# Reshaping a nanobody against an Anaerofustis thioredoxin family protein

The target is a thioredoxin family protein from Anaerofustis, possibly a single domain of it: MKEDLNIIILTTNWCPHCRKMERVLDNLGVKYKNYDIYKNSEITNKYPLLKLPTTYFLKGEEVVFLIKGTKEEKEVKSLIDKYFV

The starting nanobody, numbered sequentially along its chain: QVQLVESGGGSAQPGGSLRLSCAVSGSTSSITVAGWFRQAPGKQRELVARIYAADDSTNYADSVKGRFTISRDNGWNTVYLQSNSLKPEDSAVYYCNVITEDEDEGLDWVYWGQGTQVTVSS

Modelled complex:
Amino acid sequence: MKEDLNIIILTTNWCPHCRKMERVLDNLGVKYKNYDIYKNSEITNKYPLLKLPTTYFLKGEEVVFLIKGTKEEKEVKSLIDKYFV
Amino acid sequence: QVQLVESGGGSAQPGGSLRLSCAVSGSTSSITVAGWFRQAPGKQRELVARIYAADDSTNYADSVKGRFTISRDNGWNTVYLQSNSLKPEDSAVYYCNVITEDEDEGLDWVYWGQGTQVTVSS
Repeated sequence: MKEDLNIIILTTNWCPHCRKMERVLDNLGVKYKNYDIYKNSEITNKYPLLKLPTTYFLKGEEVVFLIKGTKEEKEVKSLIDKYFV
Repeated sequence: QVQLVESGGGSAQPGGSLRLSCAVSGSTSSITVAGWFRQAPGKQRELVARIYAADDSTNYADSVKGRFTISRDNGWNTVYLQSNSLKPEDSAVYYCNVITEDEDEGLDWVYWGQGTQVTVSS
């Protein structure tokens, strides 16, 4: 059972790397919340946009790490397994 | 690895000032962002101020603009929050955080301090 994992990805509509990272998360079967930064600009106060996309990995409400841009599915799975399982 | 210790909290009267310090131990050369957040009882942790290492640009919550100033020393060994014109609504536990780049892992770490209490009398 995964510990209290929450994932937030910050995206825009015209962002190919955002779509790639969403596919990585979809393929891993993890739940995540997608925030389009133009539709939800206040989200970047709490979770700064450092690159498109920026993906935050949380234990409950506490951010543990983030990934800027894209990362391969195996690498993301390894990080989740290491820090959240 | 980085550890953070906040200090400078305490009690203040409305209109008073406190200067919060966040001592950063460990390697600071990879810090990309530092910030101050606060959490009042029964509320979610919220941004107060943020400073970016690349250009020293800053971002502030609307509720503190013009009253609070985030700054840092040259080596990023201390991050400060100068909190002026304090209001009872500013009462909260204040947390500093830093974001560090880990090029080997291809991710950025987020480190949090344990917090320092600020109490402004009503």

Every structure and binding outcome here is computed rather than measured.

## CDR2, CDR3 and the patch around target P48

The first candidate makes R50->D in the binder's CDR2, where the arginine hydrogen-bonds to the backbone of target T44 and N45 and rests against P48. Relative to the starting design, the replacement sharply lowers predicted affinity. No reliable bound arrangement emerges. Aspartate is short and negative, so it probably cannot stand in for a long hydrogen-bond donor. The starting design remains the parent, the best design so far and the base for the next candidate.

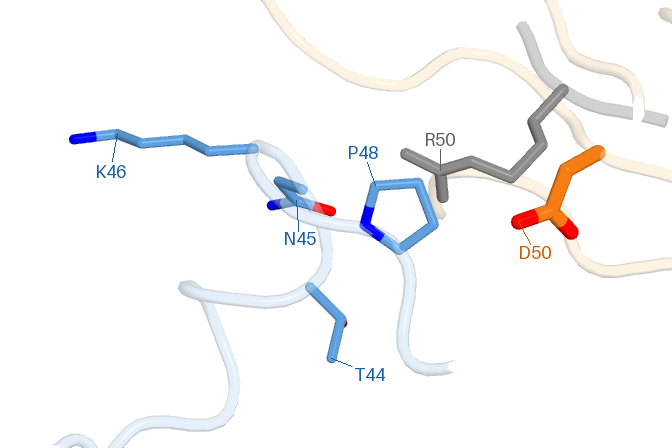
R50->D near target T44, N45, K46 and P48, with the old side chain in gray, the new one in orange and target residues in blue. In every panel, a dashed line is a polar contact in that particular model; the discussion ignores those that don't recur across predictions.

Next come I99->F and L107->V, both in CDR3. I99 touches target L50 and L66, while L107 lies against F65 and L79. Modeling suggests that the binder gains affinity, and this becomes the parent. F99 extends its reach to target P48 and Y56, and V107 keeps the leucine's partners. The larger ring may fill this hydrophobic patch better, though neither replacement is tested alone.

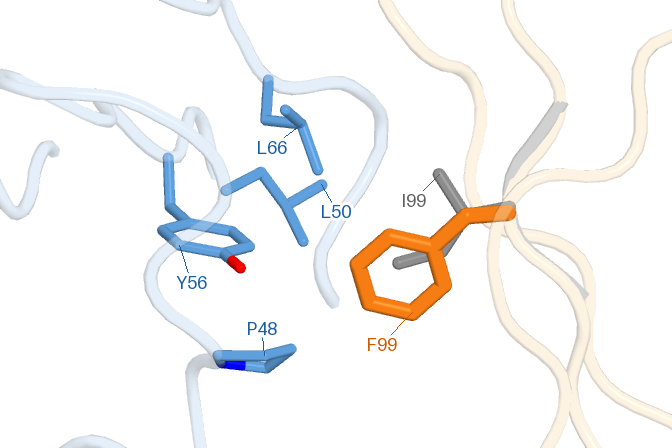
I99->F among target P48, L50, Y56 and L66.

V33->K changes a CDR1 residue that only grazes target L50, and R50->Y removes the arginine bonded to the target's backbone. With the pair in place, predicted binding drops steeply. The model finds no convincing complex. Tyrosine may be a poor substitute for arginine's donors, and lysine may be unwelcome beside a leucine, but the effects cannot be separated.

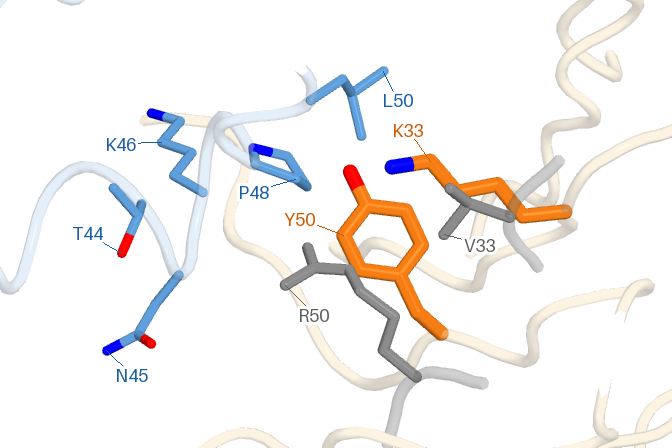
R50->Y and V33->K near target T44, N45, K46, P48 and L50.

R50->Q is then paired with D108->W. Binder D108, in CDR3, pairs its backbone with target L66, leans on L66 and K68, and forms a salt bridge with K68. Predicted binding is far worse than the parent's, with no dependable pose. Both replacements remove a charged residue with specific partners, and either could be responsible.

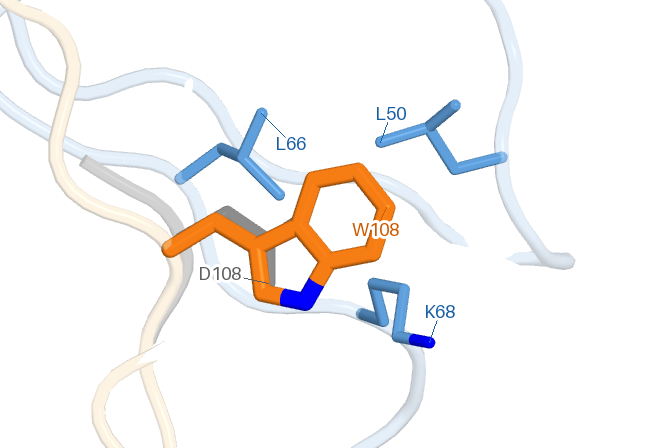
D108->W beside target L50, L66 and K68.

## CDR3 along the target's strand and helix

Y52->R alters a CDR2 residue that brushes target P48 and L50. It comes with E105->P in CDR3, where the glutamate bonds to target K71 through its backbone and forms a salt bridge with K82. Predicted affinity is neither gained nor lost, so the parent stays. R52 remains peripheral, and P105 keeps the K71 bond without the salt bridge. Binder R45 picks up target K46, E61 and E62 while V107 slips off F65 and L79, changes that may offset each other.

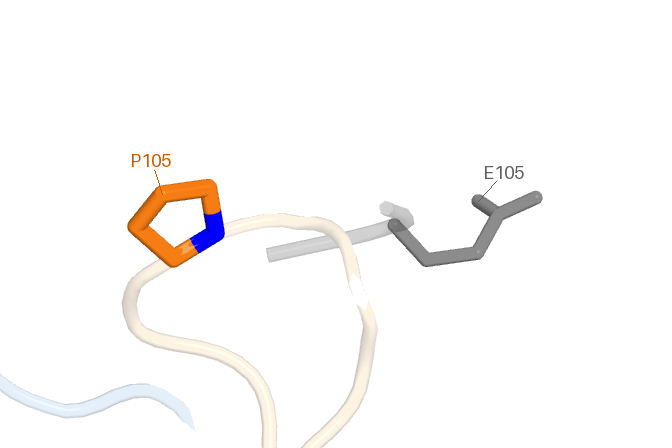
E105->P with the old binder laid onto the new pose, where no target residue is close enough to draw.

E105->M changes that same glutamate, the partner of target K71 and K82, on its own. Against the parent, it raises predicted affinity and is carried forward. M105 keeps the backbone bond to K71, so the K82 salt bridge appears dispensable. In the binder's framework, R45 gains contact with target K46 and E62, and W112 with E62. The methionine itself adds no steady contact to explain the improvement.

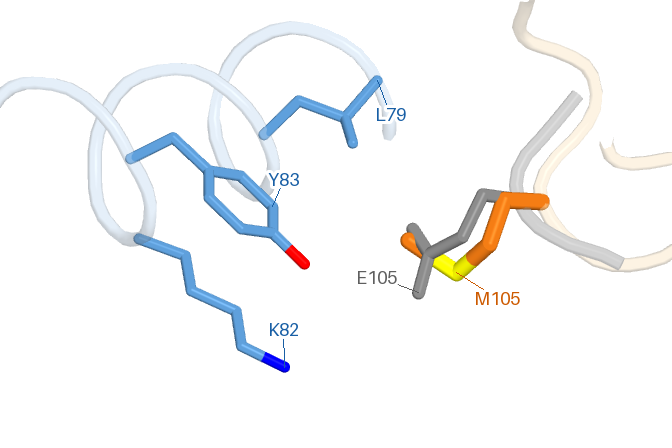
E105->M near target L79, K82 and Y83.

Further along CDR3, V110->L replaces a valine that sits against target V63 and pairs its backbone with V64. The model suggests that affinity is retained, and the parent is unchanged. L110 still touches V63 but loses the backbone bond, while smaller contacts shift elsewhere. A slightly larger aliphatic side chain seems tolerable here.

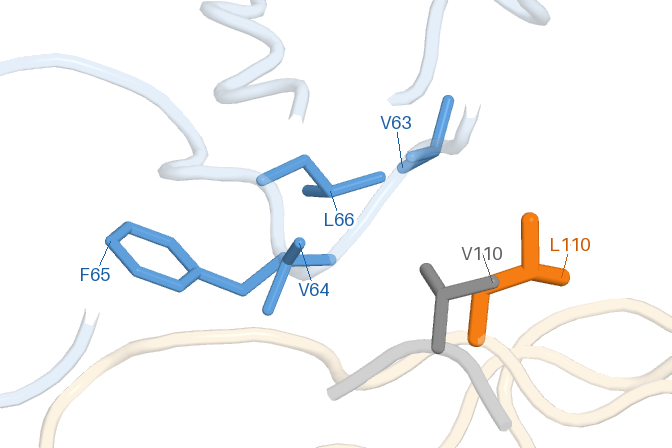
V110->L against target V63, V64, F65 and L66.

The next candidate combines R50->T with G106->T. In this parent, R50 bonds to the backbone of target N45 and touches P48, while CDR3's G106 barely reaches K71. Binding falls heavily, per the model, and no trustworthy pose is found. Threonine is probably too short to do the arginine's job, and its branched side chain could also strain the loop at 106.

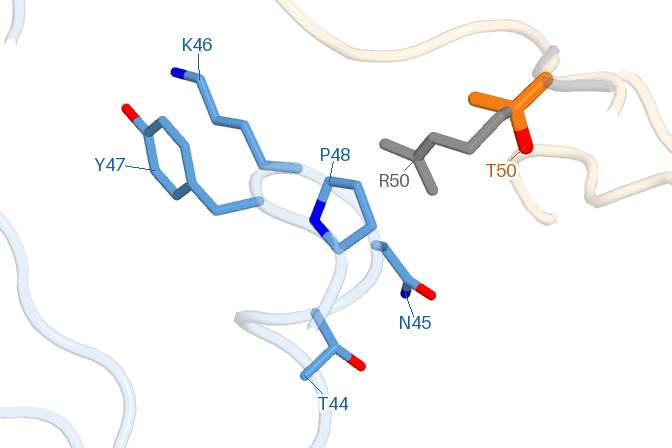
R50->T laid onto the earlier design's pose, near target T44, N45, K46, Y47 and P48.

W109->L replaces the CDR3 tryptophan lying against F65 on the target's strand and Y83 on its helix. Computed binding is much weaker than the parent's. L109 only skims V64, F65 and Y83, the pose shifts, and binder R45 loses target K46 and E62. A broad ring seems necessary to span these aromatic residues and steady the binder.

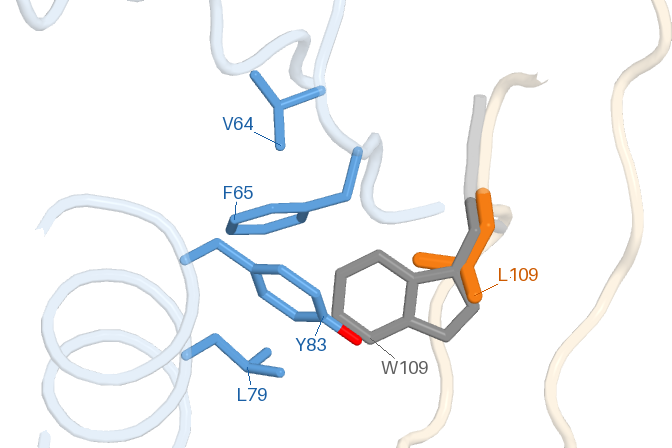
W109->L near target V64, F65, L79 and Y83.

## Around target L50 and across CDR3

V33->A trims the CDR1 valine that grazes target L50, and D104->Y changes a CDR3 residue with no lasting target contact. As a result, the binder gains predicted affinity, and this candidate becomes the parent. Neither new residue touches the target steadily, although binder R45 now rests against target E61. The contacts do not explain the gain, and an indirect effect on loop shape is only a guess.

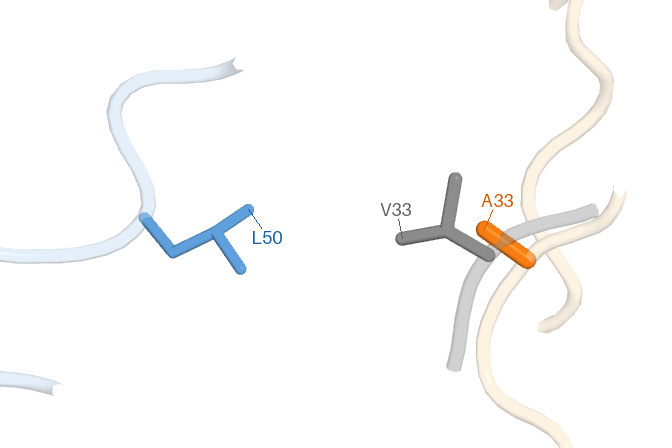
V33->A near target L50.

R50->S arrives with F99->Y. Here R50 bonds to the backbone of target N45 and K46 and touches P48, while F99 lies on target L50 and L66. Compared with the parent, the pair greatly lowers predicted affinity. S50 makes no stable contact, Y99 keeps only L66, and binder Q39 loses its bond to target E61. Serine likely lacks the reach, and tyrosine's hydroxyl may suit the hydrophobic patch poorly.

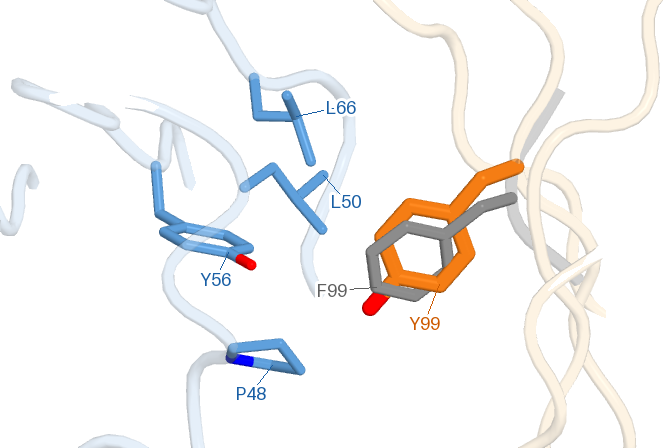
F99->Y among target P48, L50, Y56 and L66.

M105->W and W109->Y change the residue bonded to target K71 and the ring lying on F65 and Y83. Modeling suggests that the binder loses affinity. Both new residues keep those contacts, but binder V107 trades target L79 for K71, and G106 gains a backbone bond to K68. The loss is milder than with leucine at 109, consistent with a preference for a ring, though W105 clouds the comparison.

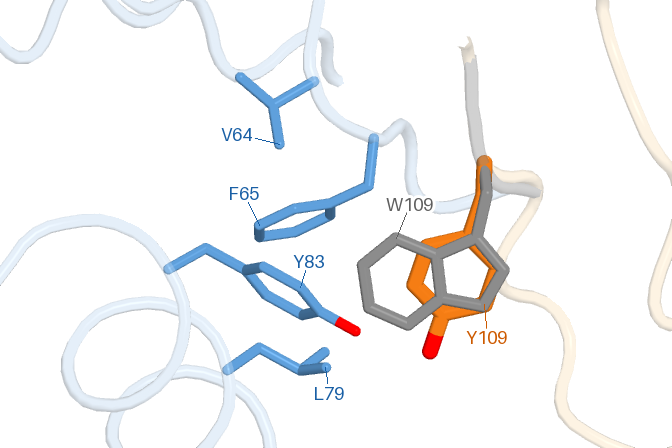
W109->Y near target V64, F65, L79 and Y83.

V110->Y puts an aromatic residue where valine touches target V63 and pairs with V64. Predicted binding plunges, and the model cannot place the binder with confidence. Since leucine is tolerated, tyrosine is probably too bulky to fit where the two backbones run close together.

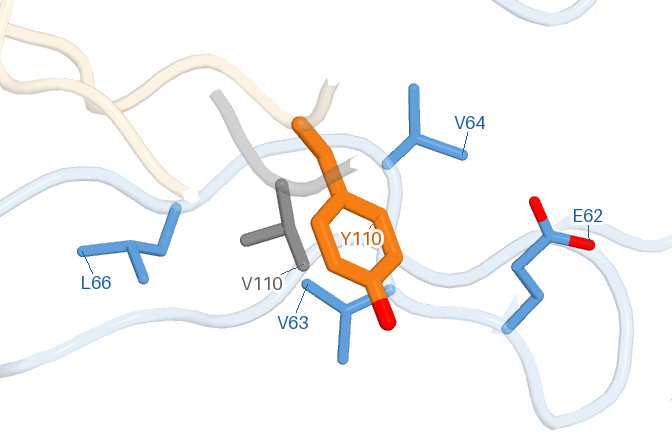
V110->Y beside target E62, V63, V64 and L66.

## The flanks near target N45 and K71

R50->H replaces the arginine bonded to target N45 and K46, and G106->D adds a charge where glycine just brushes K71. Predicted binding is far below the parent's. D106 forms a salt bridge and a backbone bond with K71, but H50 keeps only the P48 contact, and F99 loses target L50. The new charge pair evidently does not offset what is given up.

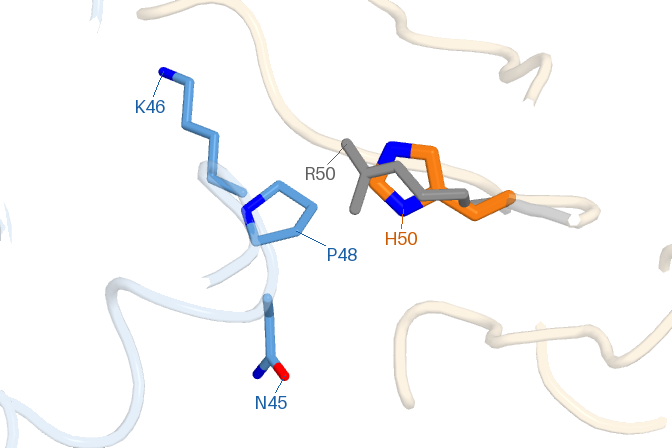
R50->H near target N45, K46 and P48.

In CDR2, N59->F replaces an asparagine that hydrogen-bonds to target N45. The replacement leaves predicted affinity about where it was, and the parent stays. F59 rests against N45 instead, binder F37 gains target K46, and F99 loses target L50. Packing seems to serve about as well as a hydrogen bond here.

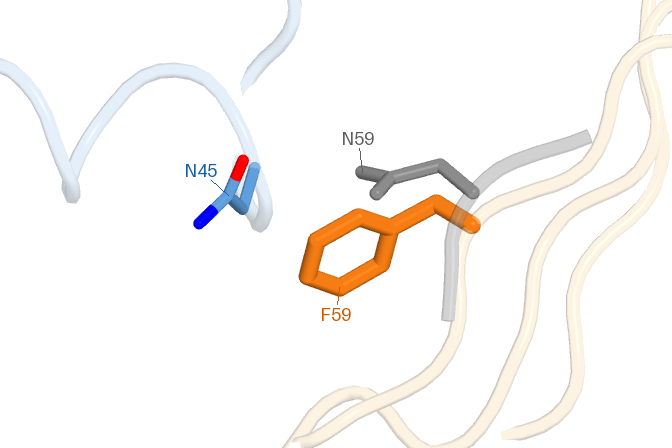
N59->F beside target N45.

V107->F and V110->Y enlarge two CDR3 valines, the first touching target F65 and L79, the second V63 and V64. With the parent as the baseline, predicted affinity is much lower, and no credible pose remains. Y110 does this by itself, so the candidate says little about F107.

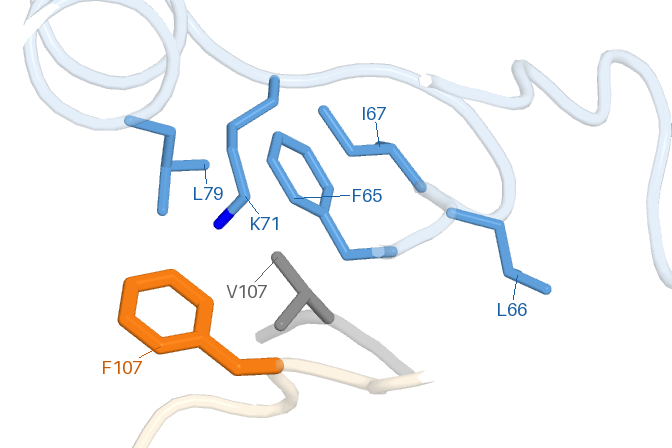
V107->F laid onto the earlier design's pose, near target F65, L66, I67, K71 and L79.

G106->A adds a methyl group to the glycine that barely meets target K71. Modeling suggests that affinity holds, so the parent is kept. A106 gains a backbone bond to K71 while V107 loses target F65 and L79, perhaps an even trade.

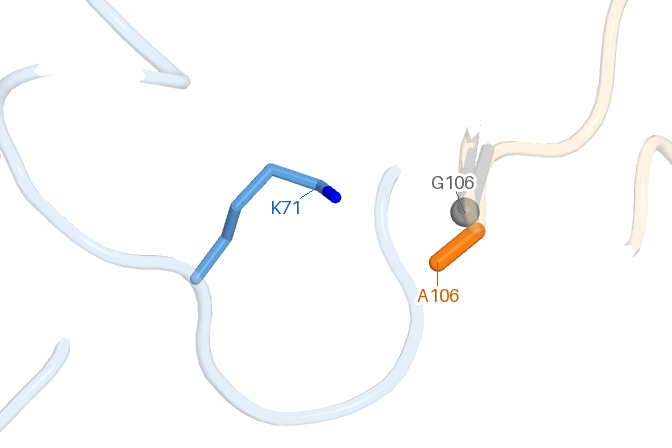
G106->A beside target K71.

R50->F is combined with E101->Q. The arginine bonds to the backbone of target N45 and K46, and CDR3's E101 forms a salt bridge with K68. Binding drops markedly, per the model. F50 touches P48 but cannot donate side-chain hydrogen bonds, Q101 hardly reaches K68, and binder R45 loses its hold on target K46 and E61. Either replacement could contribute.

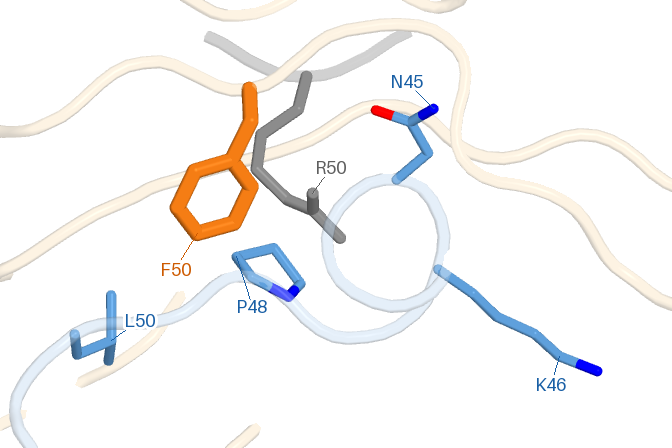
R50->F near target N45, K46, P48 and L50.

R50->H on its own changes the arginine that meets target N45, K46 and P48. Predicted binding is worse than the parent's. H50 keeps the N45 bond and the P48 contact but misses K46, and F99 loses target L50. Histidine seems to do only part of arginine's job. The loss is smaller than with G106->D alongside, suggesting that the aspartate does harm in that pairing despite its salt bridge.

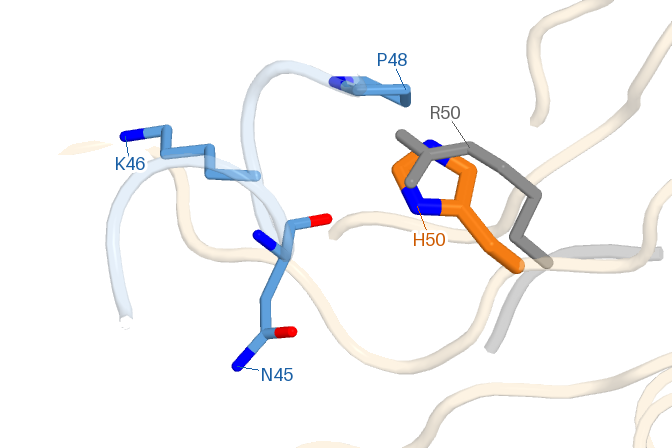
R50->H alone, near target N45, K46 and P48.

## The complete interface

The best design carries V33->A, I99->F, D104->Y, E105->M and L107->V. It is predicted to bind far better than the starting nanobody, with a confidently modeled interface.

Its sequence: QVQLVESGGGSAQPGGSLRLSCAVSGSTSSITAAGWFRQAPGKQRELVARIYAADDSTNYADSVKGRFTISRDNGWNTVYLQSNSLKPEDSAVYYCNVFTEDEYMGVDWVYWGQGTQVTVSS

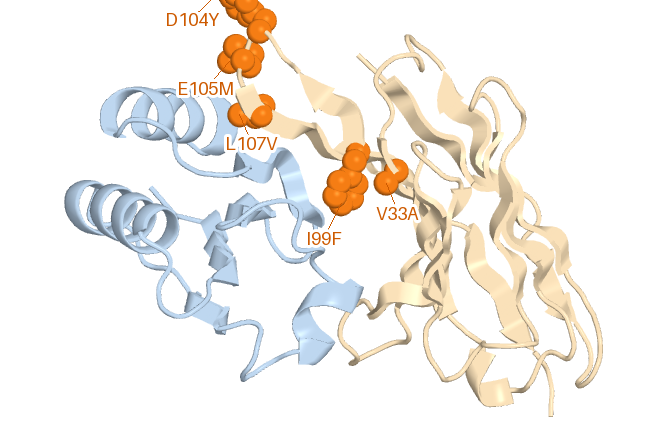
The final complex, with the target in pale blue, the binder in pale orange and side chains that differ from the start as orange spheres.

## What this target wants

The predictions favor a CDR3 that runs along the target's strand, with binder D108 and V110 pairing their backbones with target L66 and V64. Position 109 does best as tryptophan against target F65 and Y83, and position 110 needs a modest aliphatic side chain. The best design also places F99 on target L50 and L66, V107 on F65 and L79, and the acidic E101 and D108 beside K68, though these residues are only tested in combinations.

In CDR2, the predictions favor arginine at 50, whose long side chain reaches the backbone of target N45 and K46. Every candidate without it fares worse. Framework residues Q39, R45, L47 and W112 complete the interface around target N45, K46 and E61 to V63.

Binder position 105 prefers methionine to glutamate, while 59 accepts phenylalanine and 106 accepts alanine. The models argue against replacing R50, shrinking W109 to leucine, putting tyrosine at 110, or assuming that an extra salt bridge means tighter binding.